# Mutating a minibinder against a YbjN domain-containing protein

The target is a YbjN domain-containing protein from a Deltaproteobacteria bacterium.

Target sequence: MAKILDALTQHCATEGWRFDPVPDRPAIRLSFSGKHGRWVTYASERAPGGAPRQALVYSVSSVNVPEDRRAEVAEYLTRANYGMVVGNFEMDYSDGEVRYKTYLDVGDGELDTKALRPLFSENLRTFDRYFPGLMALLYGGVSAEAAVAKVESGGFEESSES

Starting binder: MEKYRVYDFNFISKDINEEEALKALKKFLIQSLINAGVIEEEESEEFLKNMKIKAEKKEDGTWKFYEKIKEEQ

Computed backbone of the complex, before any changes:
Amino acid sequence: MAKILDALTQHCATEGWRFDPVPDRPAIRLSFSGKHGRWVTYASERAPGGAPRQALVYSVSSVNVPEDRRAEVAEYLTRANYGMVVGNFEMDYSDGEVRYKTYLDVGDGELDTKALRPLFSENLRTFDRYFPGLMALLYGGVSAEAAVAKVESGGFEESSES
Amino acid sequence: MEKYRVYDFNFISKDINEEEALKALKKFLIQSLINAGVIEEEESEEFLKNMKIKAEKKEDGTWKFYEKIKEEQ
Repeated sequence: MAKILDALTQHCATEGWRFDPVPDRPAIRLSFSGKHGRWVTYASERAPGGAPRQALVYSVSSVNVPEDRRAEVAEYLTRANYGMVVGNFEMDYSDGEVRYKTYLDVGDGELDTKALRPLFSENLRTFDRYFPGLMALLYGGVSAEAAVAKVESGGFEESSES
Repeated sequence: MEKYRVYDFNFISKDINEEEALKALKKFLIQSLINAGVIEEEESEEFLKNMKIKAEKKEDGTWKFYEKIKEEQ
């Protein structure tokens, strides 16, 4: 039963986003451009206990963290995560992959398709917002604390008039 | 001892050759670094000149990149 995947697919089509199915998986893959970066996002259905009831969205960084930088990036991500309501950053310590996860669980009920908009929009917005801080940390000699502070003070968001 | 920085570009860049893929990576990286305040536009040529990158085409038609990072003594 793929009712959640169908809803994810329909939402992405309604937004006008291009996506590809992931072969043999209940998932689709998208490519996004934001203000600060470009990345790949996966949207998938999960069926714990055999019944489809979870929708997950992962935005994945294009830059893996070298082993000797993972402690520093872990601090950055931990500082960024603190206080987040919708989603969180994760890093795979074995290969340095960084991603941002949002999800919802419908429990025993029906999927409210209006919830799909924030499932995606908060994911994409937050990943894009923190990406330049990650780049400043990895390439620019900026400390984890300073990088998070710059993101959260709007230091990479120079020009929005709206 | 030489180290590599791994770029994993899962962007859909199908039906392009290695030269085109490397160009796309360098464009993305330079723009991302300018946006992050790491380099200025006029520094981009020098930054790119010193990069050594290996490219690998994955089975799904996308590209993975490995940047060689020189270790100074």

All structures and outcomes here are computed, and none has been measured in a laboratory.

## 1. What does Asn10Leu do in a binder loop?

It is predicted to improve binding. Asn10 rests against the target's Val40. Leucine keeps that contact, reaches target Arg29 and makes a backbone hydrogen bond to target Arg38. A nonpolar side chain probably suits valine and the hydrocarbon stem of arginine better than an amide does. This variant becomes the parent, the design on which further mutations are made.

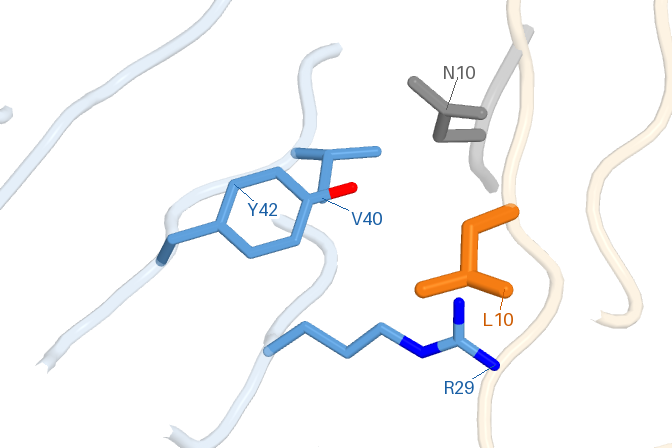
Asn10Leu beside target Arg29, Val40 and Tyr42, with the old side chain gray, the new one orange and target residues blue. In every panel, a dashed line is a polar contact in that particular model; the text goes by what most predictions agree on, which may be fewer bonds.

## 2. How does Phe28Asp fare in the binder's first helix?

Computed binding goes down sharply. The phenylalanine ring lies against target Gly37, Arg38, Val63 and Phe131, whereas aspartate reaches only Arg38. A short, charged group seems a poor filling for this largely nonpolar site, and the parent keeps Phe28.

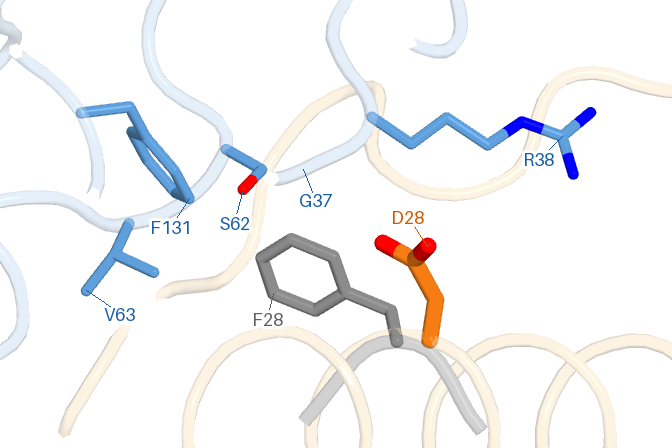
Phe28Asp with target Gly37, Arg38, Ser62, Val63 and Phe131.

## 3. Does the loop mutation Ser13Asn matter?

It is predicted to be neutral. Serine only grazes target Phe19 and Asp20, and asparagine only grazes target Arg18. Neither polar residue engages much, so the parent stays.

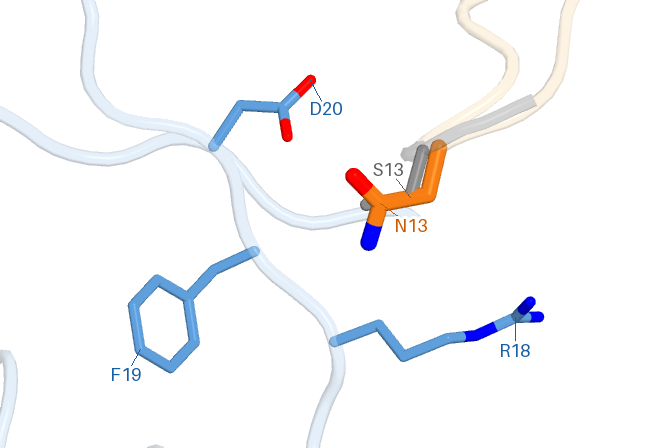
Ser13Asn near target Arg18, Phe19 and Asp20.

## 4. What follows from Arg5Tyr/Tyr7Phe in the binder's first strand?

The pair is predicted to boost binding. Arg5 leans on the target's Tyr139; Tyr5 also covers target Pro66 and Leu138 and hydrogen-bonds to the Leu138 backbone. Phe7 still meets target Ser62 and Val63 but lacks the hydroxyl that bonded to Tyr139, against which binder Leu29 and Glu67 now settle.

A ring with a polar tip plausibly suits position 5, though neither mutation is tested alone. Both enter the parent.

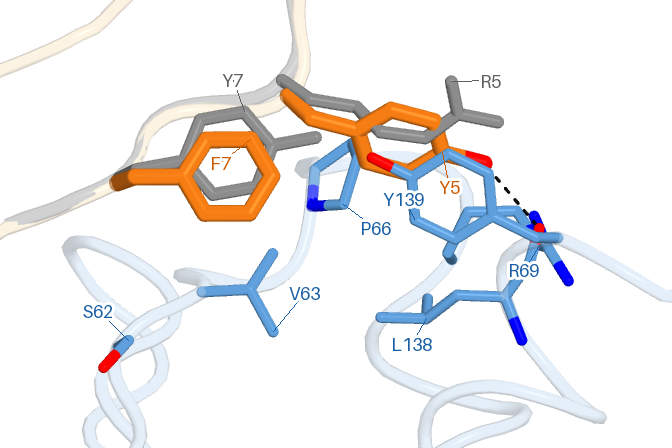
Arg5Tyr/Tyr7Phe with target Ser62, Val63, Pro66, Arg69, Leu138 and Tyr139.

## 5. What about Val6Ile/Glu67Leu, in the first and third strands?

This variant is predicted to bind far worse and is dropped. Val6 shares a backbone hydrogen bond with target Asn64, which Ile6 hardly reaches. Leu67 gives up glutamate's hydrogen bond and packing with target Tyr139, and binder Tyr5 loses hold of target Leu138. The first strand may have shifted, but either mutation could be responsible.

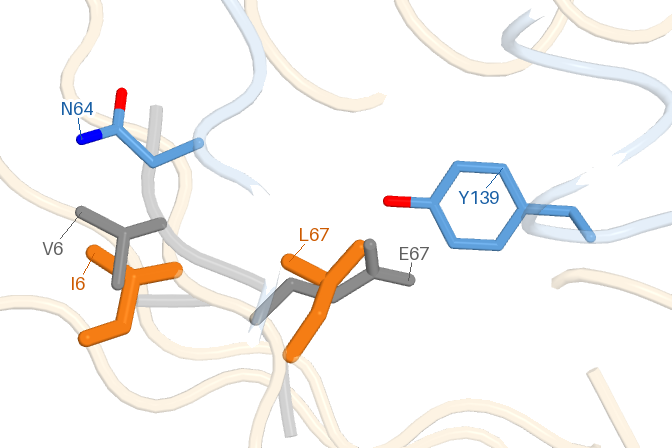
Val6Ile/Glu67Leu with target Asn64 and Tyr139.

## 6. How does Phe28Asp behave in the current parent?

Again it is predicted to be strongly deleterious. Aspartate forms a salt bridge with target Arg38 this time, but abandons the ring's contacts with target Gly37, Ser62 and Phe131. Pairing charges apparently cannot repay the lost packing, so Phe28 remains.

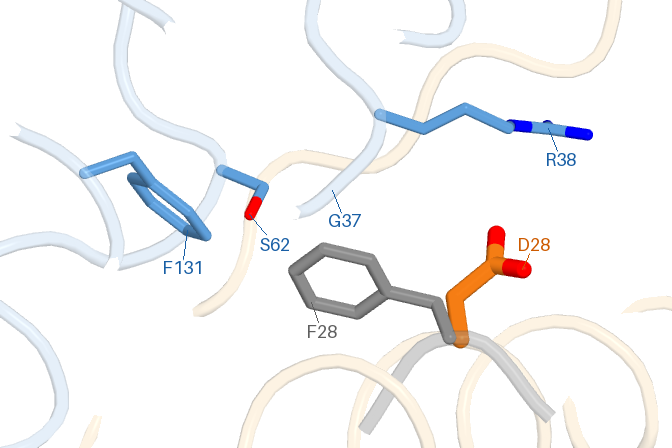
Phe28Asp with target Gly37, Arg38, Ser62 and Phe131.

## 7. What comes of Leu29Phe/Glu41Asn in the binder's helices?

Together they are predicted to impair binding severely. Phe29 retains leucine's contact with target Tyr139 and adds target Met135, while position 41 has no lasting target contact either way. However, binder Tyr5, Phe7 and Phe28 part from target Leu138, Ser62 and Gly37, respectively. The bulkier ring may displace its neighbors, although Glu41Asn could contribute. Neither is kept.

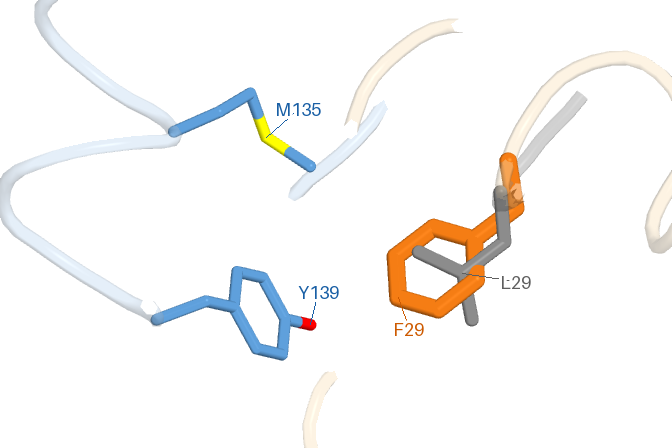
Leu29Phe with target Met135 and Tyr139.

## 8. Where does Tyr5Glu/Ile12Pro lead?

Computed binding falls steeply, and the variant is discarded. In the parent, Tyr5 covers target Pro66, Leu138 and Tyr139, and the loop residue Ile12 lies against target residues including Arg18, Phe19 and Leu30. Glutamate puts charge in place of a ring and proline constrains the backbone, but the variant has no reliable modelled placement, so its contacts cannot explain the loss.

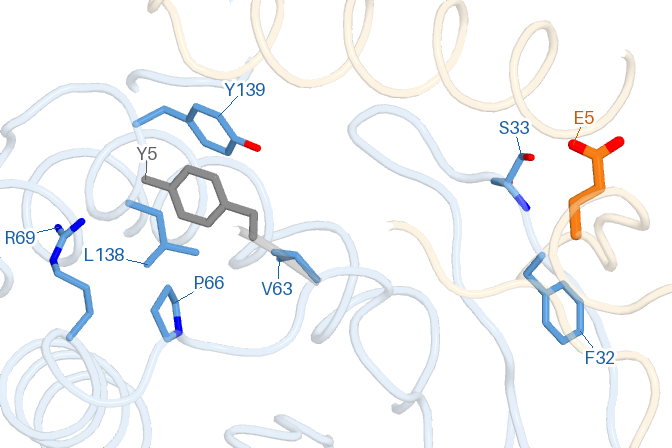
Tyr5Glu, laid onto the parent's pose, with target Val63, Pro66, Arg69, Leu138 and Tyr139.

## 9. What is the effect of Asn35Gly in the first helix?

Computed binding hardly moves. Asparagine hydrogen-bonds to the backbone of target Lys35, while glycine merely brushes target His36, Pro132 and Phe156. That bond seems to be worth little, and the parent is unchanged.

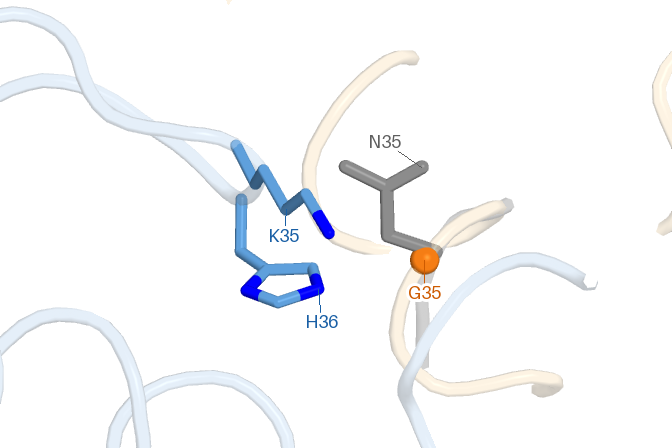
Asn35Gly near target Lys35 and His36.

## 10. How does the binder respond to Val6Phe/Ile69Met?

It is predicted to bind much worse. In the parent, Val6 pairs its backbone with target Asn64, and the loop residue Ile69 just skims target Pro66. The variant cannot be placed on the target with confidence, leaving the cause open. Extra bulk at position 6 is a suspect here, as with Val6Ile, but both come with a second mutation. The parent stands.

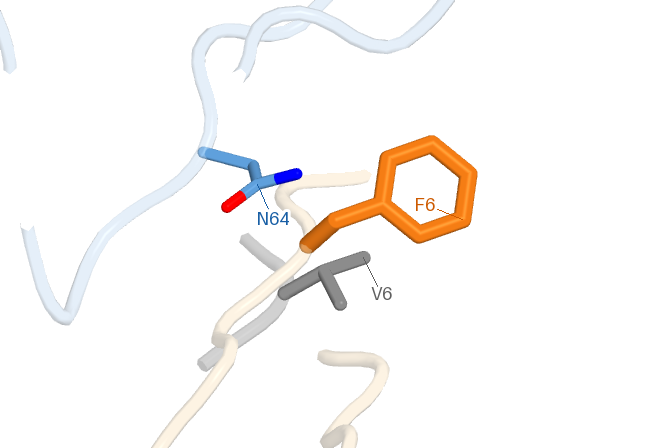
Val6Phe beside target Asn64.

## 11. What does Asp8Asn do in the first strand?

This mutation is predicted to be beneficial. Asparagine preserves the backbone hydrogen bond to target Ser62 and adds a hydrogen bond to target Asn64. Its amide can donate hydrogen bonds as well as accept them, unlike aspartate's carboxylate, which may explain the gain. Binder Leu10 also picks up a backbone bond to target Ser31, though some contacts elsewhere lapse, including binder Asn35's bond to target Lys35. Asn8 joins the parent.

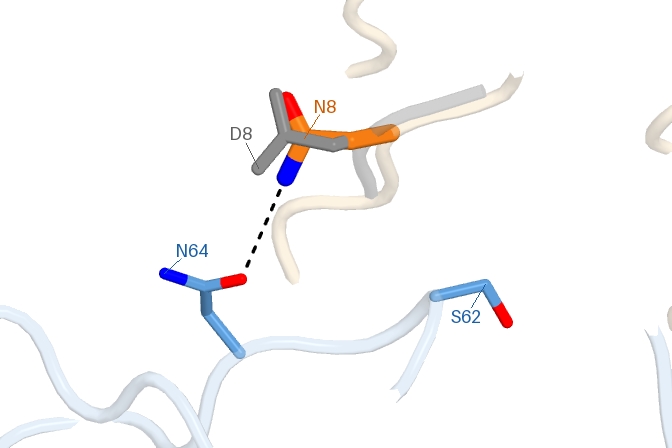
Asp8Asn with target Ser62 and Asn64.

## 12. Does Gln31Lys in the first helix make a difference?

Predicted binding stays about level. Glutamine has no persistent target contact, and lysine only skirts target Gly34 and Lys35. The added charge probably remains in solvent, and it is not carried forward.

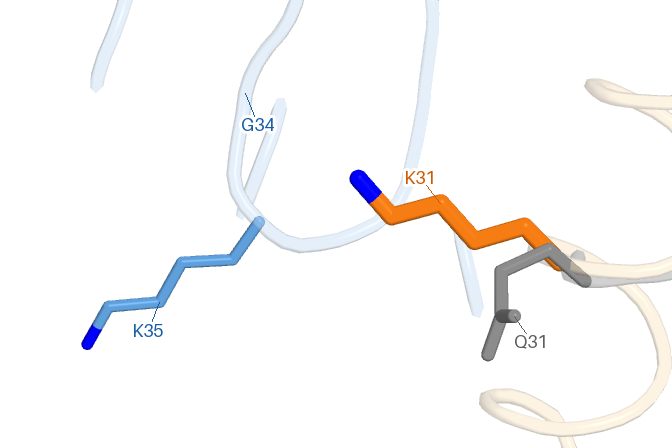
Gln31Lys near target Gly34 and Lys35.

## 13. What happens with Tyr5Lys/Leu29Ile?

The pair is predicted to diminish binding greatly. Lys5 still touches target Pro66 and Tyr139, but loses tyrosine's packing on target Val63 and Leu138, along with its hydrogen bond. Ile29, branched closer to the backbone than leucine, no longer reaches target Tyr139. Both mutations thin the packing in one region, and their shares cannot be separated. The parent keeps Tyr5 and Leu29.

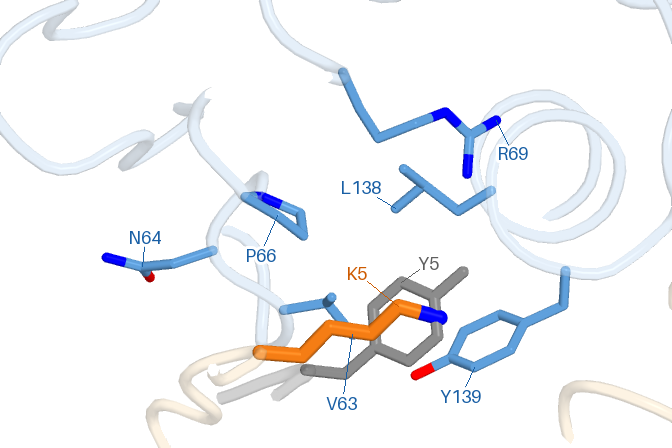
Tyr5Lys with target Val63, Asn64, Pro66, Arg69, Leu138 and Tyr139.

## 14. How does Asn35Gly fare alongside Asn8?

Once more it is predicted to be neutral. Asn35 now only brushes target Lys35, His36, Pro132 and Phe156, and glycine brushes just Phe156. There is evidently little to lose, and the parent stays as it is.

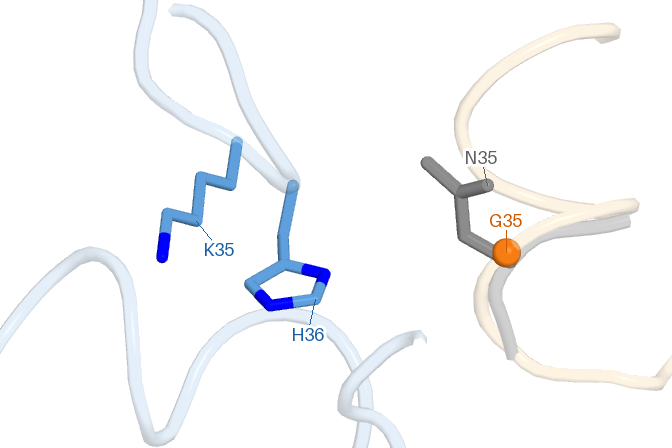
Asn35Gly beside target Lys35 and His36.

## 15. What does a hydroxyl do, in the loop mutation Phe11Tyr?

Computed binding goes down a long way. Phe11 lies against target Arg38, whereas Tyr11 lies against target Ser31. Binder Phe9 also loses Arg38, and binder Leu10 loses its backbone bond to Ser31. The hydroxyl may force the ring into another position and unsettle the loop. Phe11 is retained.

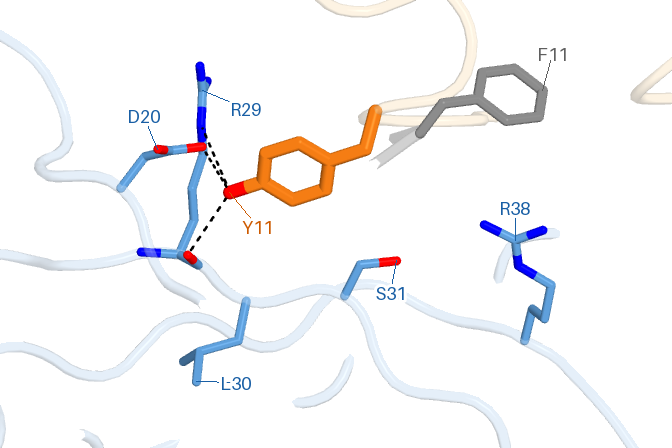
Phe11Tyr with target Asp20, Arg29, Leu30, Ser31 and Arg38.

## 16. What do the loop mutations Lys3Arg/Ser13Asn bring?

The variant is predicted to bind about as well as the parent and is set aside. Arginine keeps lysine's salt bridge to target Asp68, though not its packing, and position 13 stays clear of the target. Either positive side chain appears to serve at position 3.

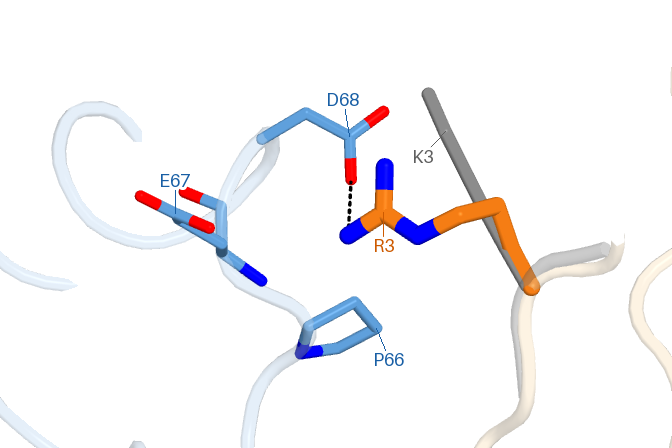
Lys3Arg with target Pro66, Glu67 and Asp68.

## 17. How does Phe9Val affect the first strand?

It is predicted to impair binding. Phenylalanine spans target Arg38 and Ser62, but valine scarcely reaches Ser62. Binder Phe11 and Ile12 also lose target Arg38 and Arg18, respectively. Valine favors strands, yet seems too short to support this cluster, so Phe9 stays.

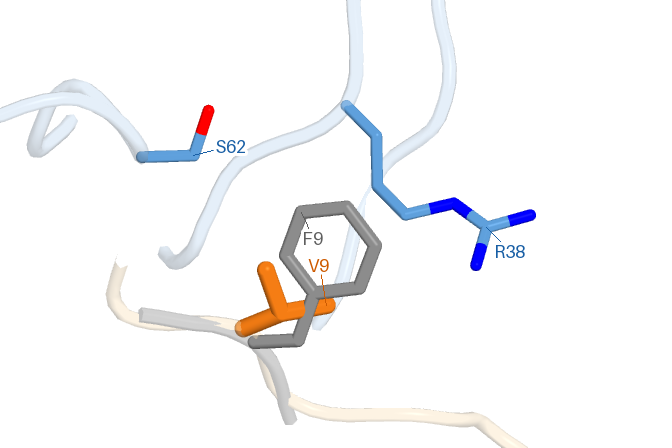
Phe9Val with target Arg38 and Ser62.

## 18. What results from Phe28Glu/Val38Ala?

Computed binding goes down. Like aspartate before it, Glu28 holds target Arg38 but gives up target Gly37 and Phe131. In a binder loop, Ala38 keeps valine's contact with target Tyr139 and loses target Gly140. New hydrogen bonds from binder Ser32 and Asn35 to the target backbone apparently fall short of compensating. Either mutation may contribute, and neither is adopted.

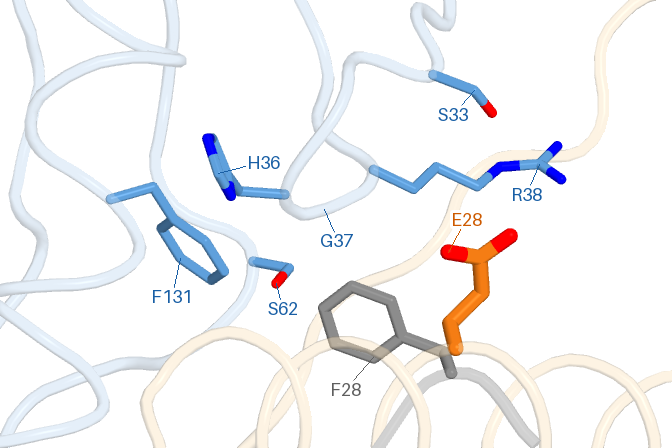
Phe28Glu with target Ser33, His36, Gly37, Arg38, Ser62 and Phe131.

## 19. What does Ala36Asp do in the first helix?

It is predicted to be deleterious. Alanine nestles against target Pro132, Met135 and Ala136. Aspartate leaves them to hydrogen-bond with target His36, and binder Leu29 loses target Tyr139. The nonpolar patch probably prefers a methyl group to a carboxylate, and the parent keeps Ala36.

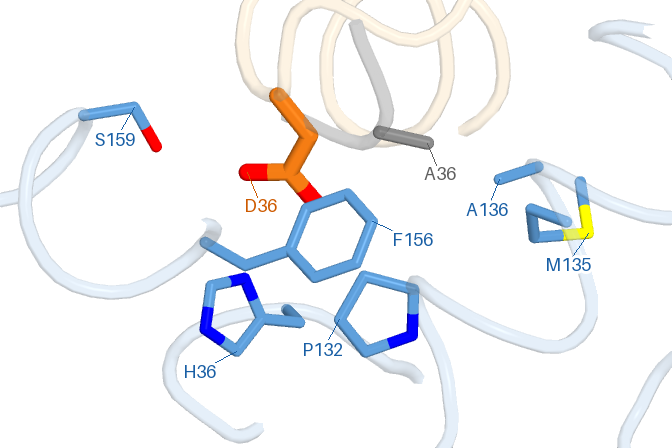
Ala36Asp with target His36, Pro132, Met135, Ala136 and Phe156.

## What does this target want from a binder?

The best design carries Arg5Tyr/Tyr7Phe/Asp8Asn/Asn10Leu and is predicted to bind far better than the starting binder, with a confidently modelled interface.

Final binder: MEKYYVFNFLFISKDINEEEALKALKKFLIQSLINAGVIEEEESEEFLKNMKIKAEKKEDGTWKFYEKIKEEQ

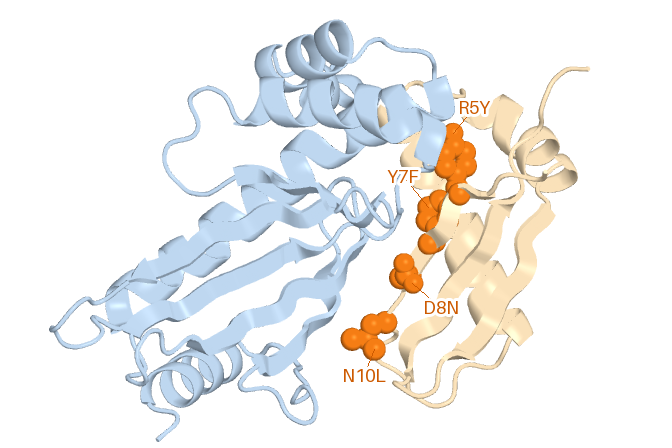
The final complex, with the target pale blue, the binder pale orange and side chains that differ from the start as orange spheres.

The predictions favor a binder strand that pairs with the target backbone at Ser62 and Asn64, through binder Asn8 and Val6, with a neutral amide at position 8. Just beyond, they favor leucine at 10 against target Arg29 and Val40, and phenylalanines at 9, 11 and 28 around target Arg38.

Around target Tyr139, the favored design places Tyr5, Leu29, Leu33 and Val38, plus a hydrogen bond from Glu67, although the mutations tried at these positions all come in pairs. Binder Phe7 covers target Val63, and the small, nonpolar Ala36 fits against target Pro132, Met135 and Ala136. Lysine or arginine at binder position 3 pairs with target Asp68, while positions 13, 31 and 35 tolerate the substitutions tried.

The predictions argue against acidic residues at binder positions 28 and 36, valine at 9 and tyrosine at 11. Less certainly, they discourage charge at 5 and extra bulk at 6. On this surface, they favor keeping nonpolar packing intact over trading it for a salt bridge or hydrogen bond.